A phenylalanine in a loop of the target, a Cupin 2 conserved barrel domain protein, lay in the middle of the site where this nanobody was modelled. All structures and binding outcomes described here were estimated by computation, and none has been measured.

Target sequence: MEREEFTQILAREGFKEVVTVTREPDGFLDAHTHPFEAKALILRGELQIKTGSAEQTYQAGQVFHLFADEPHSETYGPEGVAYLVGRK

Starting nanobody: QVQLVETGGGLVQAGGSLRLSCAASGNISSISTMGWFRQAPGKQRELVAAISSGGSTNYADSVKGRFTISRDNTKGSVYLQMNSLKPEDTAVYYCAARVYDEEDGEQGYWGRGTQVTVSS

Folding the sequences together gives this model.
Amino acid sequence: MEREEFTQILAREGFKEVVTVTREPDGFLDAHTHPFEAKALILRGELQIKTGSAEQTYQAGQVFHLFADEPHSETYGPEGVAYLVGRK
Amino acid sequence: QVQLVETGGGLVQAGGSLRLSCAASGNISSISTMGWFRQAPGKQRELVAAISSGGSTNYADSVKGRFTISRDNTKGSVYLQMNSLKPEDTAVYYCAARVYDEEDGEQGYWGRGTQVTVSS
């Protein structure tokens, strides 16, 4: 998916807060929650998200989704990751 | 597109049990995770339980040992067995599904909710 198409989806679905996030190579973020629903497009690199129910790896051009308050951890690839995230 | 319809809510006395059901329709073969969230008056919506297509489960600490999530992948249904109910479990319970689409990526869908009221 391209960035322009993704931004139109975010607007249509009511994701009003949009930010770019960059994470370090081979890093991780331990299990946590946040009070907003998130939808994000991977711009470059690789992100693995592990929830208690599933684990999925995302590459550039792929979108991930997290429910509000959903517990998850993050692992970043050998070149880190950058993603554009909408929050609501 | 996926539509979710919850059933099974109602009024129950503390210590009692209820079973919630959620039926998905539409492109159910693309559902990766299904789950239940709840929202009590004046509070934010919180995760209760989630279950992957492979059967892995996740529960909020407040419901562990009392609630059990299950799913039928063929029907696109998810269930929440709620035992030993407490007044603090009173909330609107929402079915949720995460759908994977190779073109658009992951999308979240919500049901309209079903009221659960636990009286003391």

Residues are numbered sequentially along each chain, not by an antibody scheme. At the start, that phenylalanine, target F67, lay against binder F37 and W110 of the framework and A96 and R98 of CDR3. CDR3 also reached the target strand carrying F64 and H65, while CDR2 rested on target G52 and S53. Each trial altered the parent sequence, meaning the best design up to that point, and was compared with it.

Trial 1 made the change G105I in CDR3, where the glycine had only grazed target M1 and V63. The variant ranked far lower than the parent sequence and could not be placed on the target with confidence. Glycine allows backbone turns that a branched residue resists, so the loop may have needed that freedom.

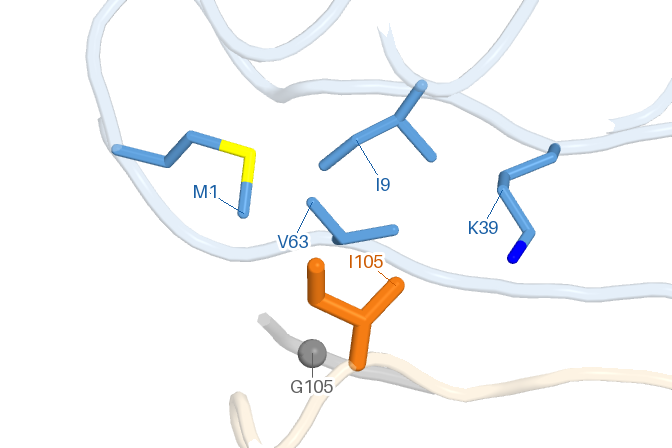
G105I is shown near target M1, I9, K39 and V63, with the old side chain in gray, the new one in orange and target residues in blue. The close-ups each come from a single predicted structure, whose polar contacts are dashed; some don't hold up in repeat predictions, and the text doesn't count them.

In trial 2, G108Q replaced a CDR3 glycine that had faint contact with target H65 and F67. This design ranked lower. No reliable binding arrangement emerged, perhaps because a glutamine needed more room than was available beside the target strand.

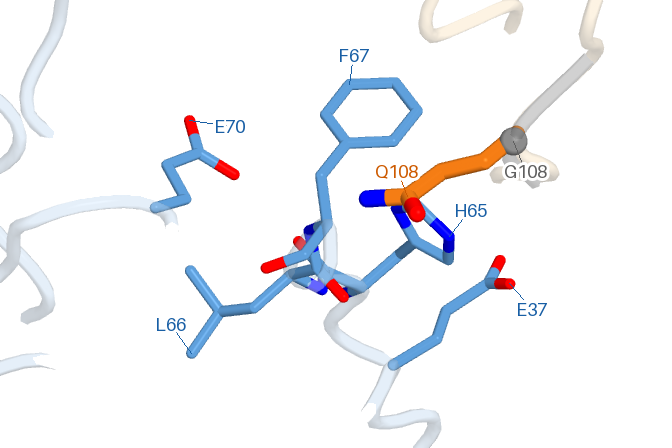
G108Q is overlaid on the parent's pose, with target E37, H65, L66, F67 and E70.

Trial 3, D104S, removed a CDR3 negative charge that sat close to the similarly charged target E5. The serine variant ranked lower, and its position on the target was uncertain. Relief of repulsion might have been expected to help, so the aspartate probably supplied something else that its contacts did not reveal.

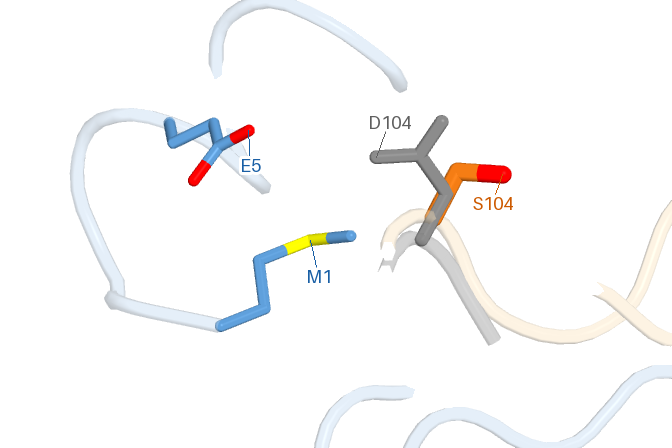
D104S is shown with target M1 and E5.

Trial 4 introduced A96D at the base of CDR3, where the alanine had packed against target F67. It ranked far lower, with no dependable model of the complex. A likely cause was the cost of stripping water from a carboxylate and setting it against a nonpolar ring.

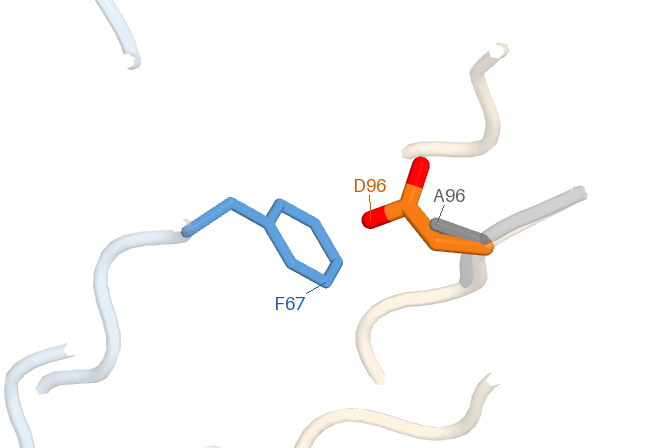
A96D is superimposed on the parent's pose beside target F67.

The change in trial 5 was Q107R, at a CDR3 glutamine that had hydrogen-bonded to target K39. The design ranked higher and became the parent sequence. R107 lay against E13 of the target helix and formed a salt bridge with it, while binder R98 gained a hydrogen bond to the target H65 side chain. The long, positive arginine plausibly suited this acidic part of the helix.

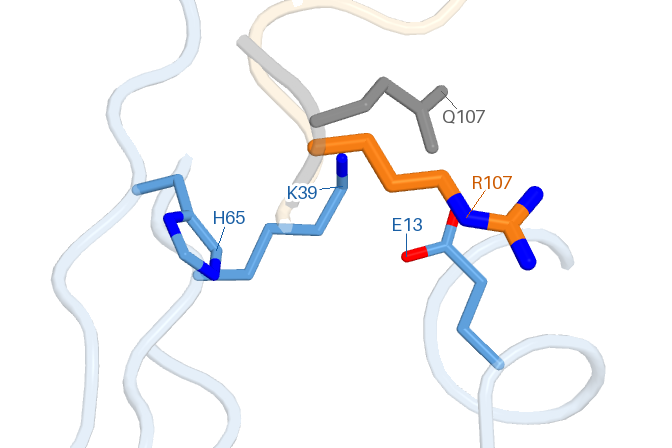
Q107R is shown with target E13, K39 and H65.

Trial 6 tested S52I in CDR2, where the serine had brushed target S53. It ranked lower than the parent sequence, although the isoleucine packed against target A54. A small polar residue may have fitted this target loop more comfortably than a bulky, branched one.

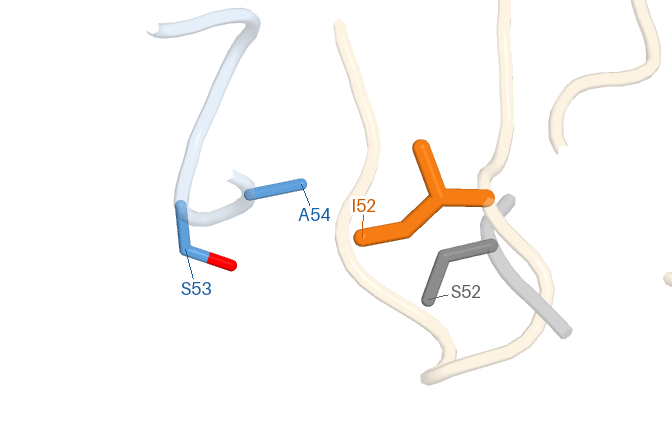
S52I is shown beside target S53 and A54.

In trial 7, D104N replaced the CDR3 aspartate, which by then rested against target I9. The ranking was essentially unchanged, and the aspartate stayed. N104 hydrogen-bonded through its backbone to target K39. Taken with D104S, this suggested that size and shape mattered more here than charge, though the two changes were made in different parent sequences.

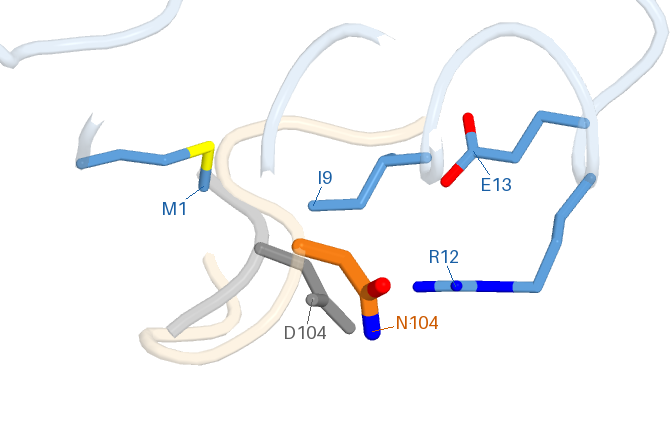
D104N is shown with target M1, I9, R12 and E13.

Trial 8 made R98L in CDR3. The arginine had hydrogen-bonded to the backbone and side chain of target H65, packed against target F67 and formed a salt bridge with target E70. With leucine, the design ranked far lower and had no trustworthy placement. Leucine could offer a nonpolar surface to the ring, but presumably could not make up for the polar interactions.

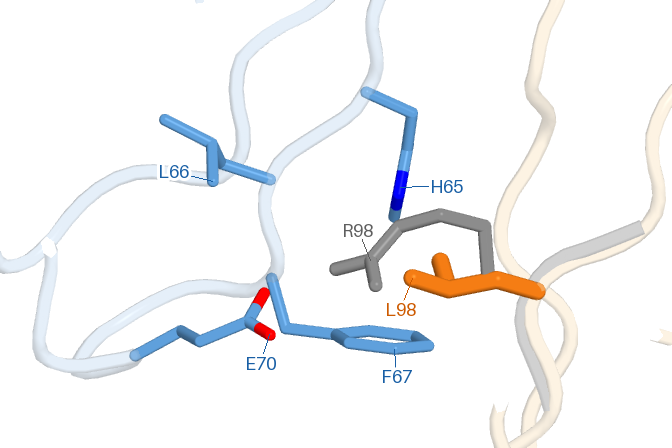
R98L is overlaid on the parent's pose, with target H65, L66, F67 and E70.

Y109F, in trial 9, took the hydroxyl off a CDR3 tyrosine that had only marginal contact with target F67. The variant ranked about level with the parent sequence and was not kept. The phenylalanine was just as peripheral, suggesting that the hydroxyl had contributed little.

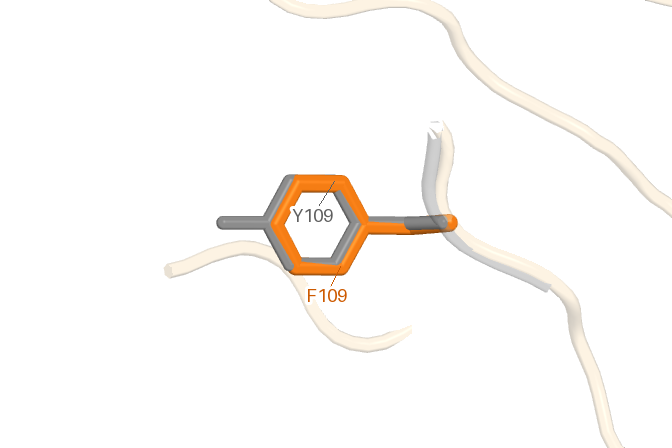
Y109F is shown with no target residue near enough to be drawn.

Trial 10, R98N, put a short amide in place of the arginine that reached target H65, F67 and E70. The result ranked far lower, and the complex could not be modelled confidently. Asparagine can form hydrogen bonds, but it probably lacked the reach and charge to span those partners.

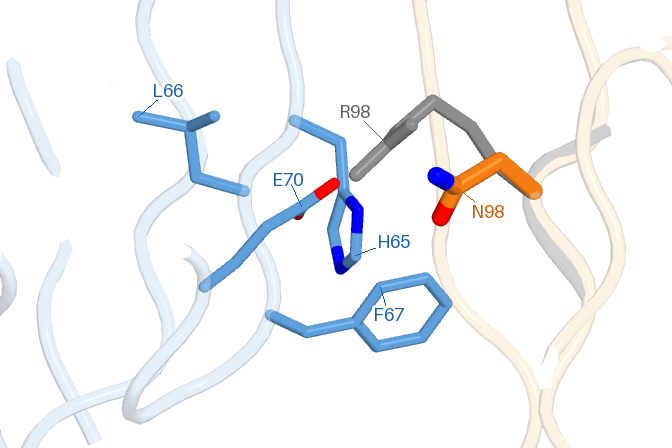
R98N is superimposed on the parent's pose near target H65, L66, F67 and E70.

In trial 11, R98S exchanged the same arginine, with its links to target H65, F67 and E70, for a small hydroxyl residue. This variant ranked far lower and gave no convincing arrangement. Since leucine, asparagine and serine had all fared badly, the site seemed to favor arginine's combination of length, positive charge and hydrogen-bond donors.

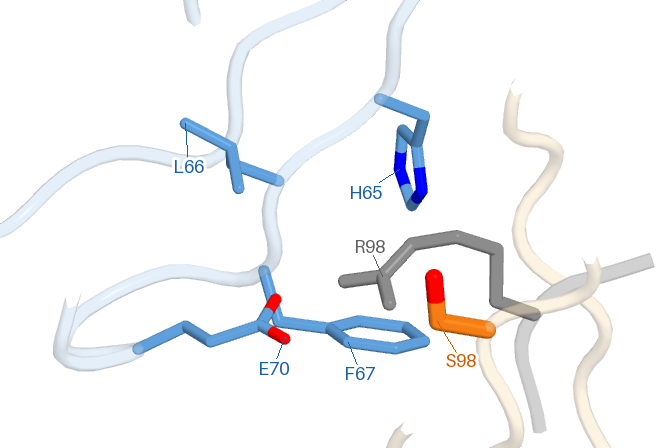
R98S is shown with target H65, L66, F67 and E70.

Trial 12 brought A97F to CDR3, at an alanine that had scarcely reached target F67. It ranked higher and was carried forward. The new ring had equally little contact with target F67, so the contacts did not explain the gain. It may have steadied the loop from within the binder.

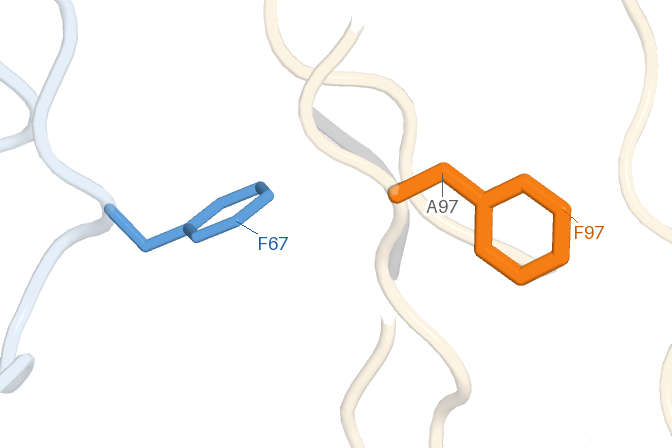
A97F is shown with target F67.

Trial 13 made T33M in CDR1, where the threonine had lightly touched target S53. The methionine design ranked higher and became the parent sequence. M33 packed against target F67, although a hydrogen bond between binder W110 and target E37 was lost. The longer, flexible, nonpolar side chain probably helped enclose the target ring, outweighing that loss.

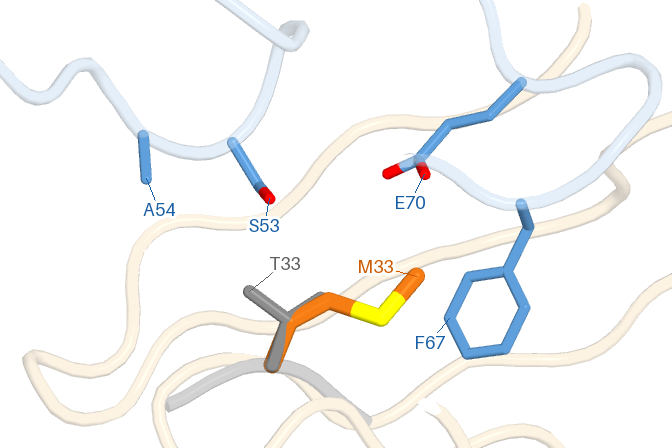
T33M is shown with target S53, A54, F67 and E70.

In trial 14, E106P replaced a CDR3 glutamate that had packed against target Y58, F64 and H65. It had also hydrogen-bonded to target Y58, to the backbone of target H65 and, through its own backbone, to target K39. The proline variant ranked higher, and the change was kept. P106 retained the backbone bond to target K39 and lay against target V63, F64 and H65. Elsewhere, binder F37 gained contact with target D69, and binder R107 lost its salt bridge to target E13. Proline may have stiffened the loop in a suitable shape while presenting a compact nonpolar ring to the strand, compensating for the lost polar contacts.

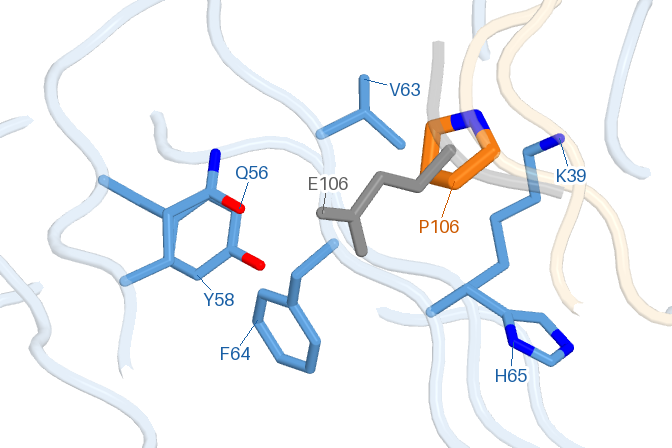
E106P is shown with target K39, Y58, V63, F64 and H65.

Trial 15 tested N58Y in the binder's CDR2, where the asparagine had rested on target G52 and S53. The ranking hardly moved, so the asparagine remained. The tyrosine covered the same target residues, while binder S56 lost its contact with target S53. The larger side chain apparently found nothing new to engage.

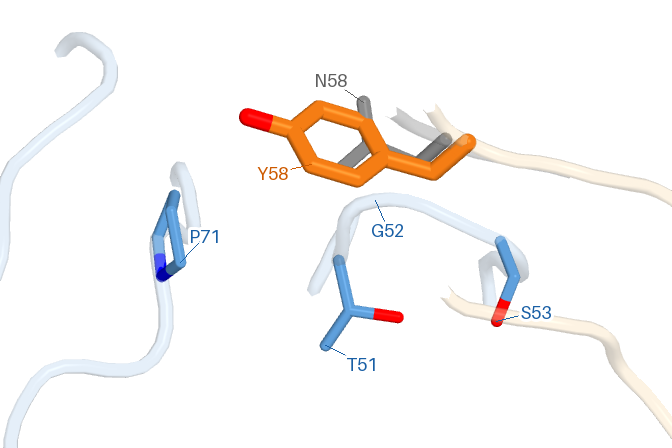
N58Y is shown with target T51, G52, S53 and P71.

In trial 16, S56V altered a CDR2 serine that lay against target S53. This design ranked on a par with the parent sequence and was not adopted. Valine made the same contact, which suggested that the hydroxyl was dispensable.

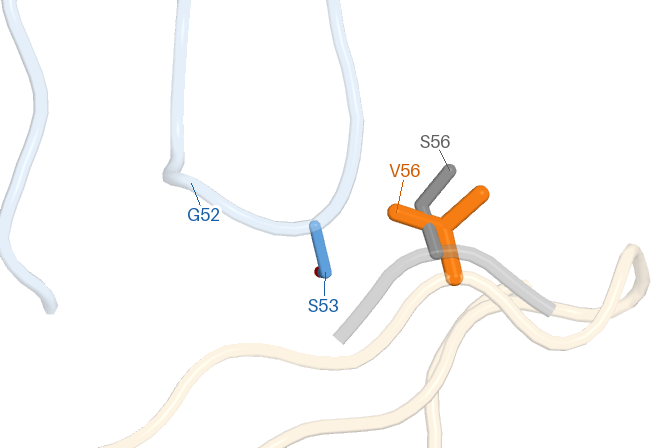
S56V is shown beside target G52 and S53.

The best design overall carried T33M, A97F, E106P and Q107R. It ranked far higher than the starting nanobody, and its interface was predicted with confidence.

Final sequence: QVQLVETGGGLVQAGGSLRLSCAASGNISSISMMGWFRQAPGKQRELVAAISSGGSTNYADSVKGRFTISRDNTKGSVYLQMNSLKPEDTAVYYCAFRVYDEEDGPRGYWGRGTQVTVSS

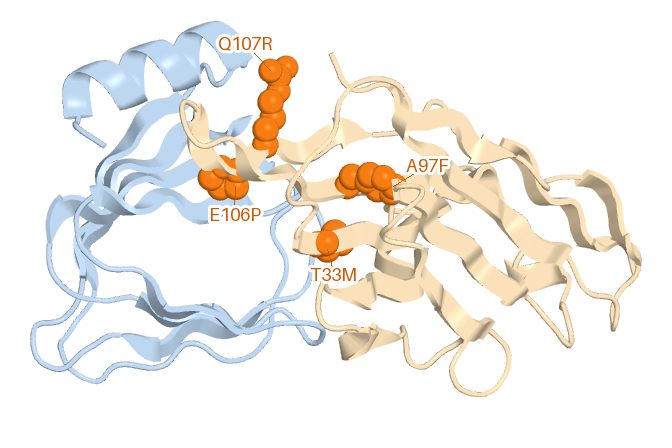
The whole final complex is shown with the target in pale blue, the binder in pale orange and the side chains that differ from the start as orange spheres.

Against this target, the predictions favored a largely nonpolar enclosure for target F67, built from binder M33, F37, A96 and W110. They also favored arginine at binder position 98, lying against that ring while engaging target H65 and E70. Elsewhere in CDR3, they preferred phenylalanine at 97 for reasons that remained unclear, proline at 106 against the target strand, and arginine at 107 beside target E13, although that salt bridge did not persist. In the final model, binder D104 paired with target R12, and framework Q44 and R45 made polar contacts with target D69 that no trial tested.

The predictions tolerated asparagine at binder position 104, valine at 56, tyrosine at 58 and phenylalanine at 109, without rewarding any of them. They argued against replacing binder R98, putting an acid at 96, shrinking 104 to serine or placing isoleucine at 52. They also favored keeping glycine at binder positions 105 and 108, where the larger side chains tried ranked lower even though the glycines had made little contact with the target at the time.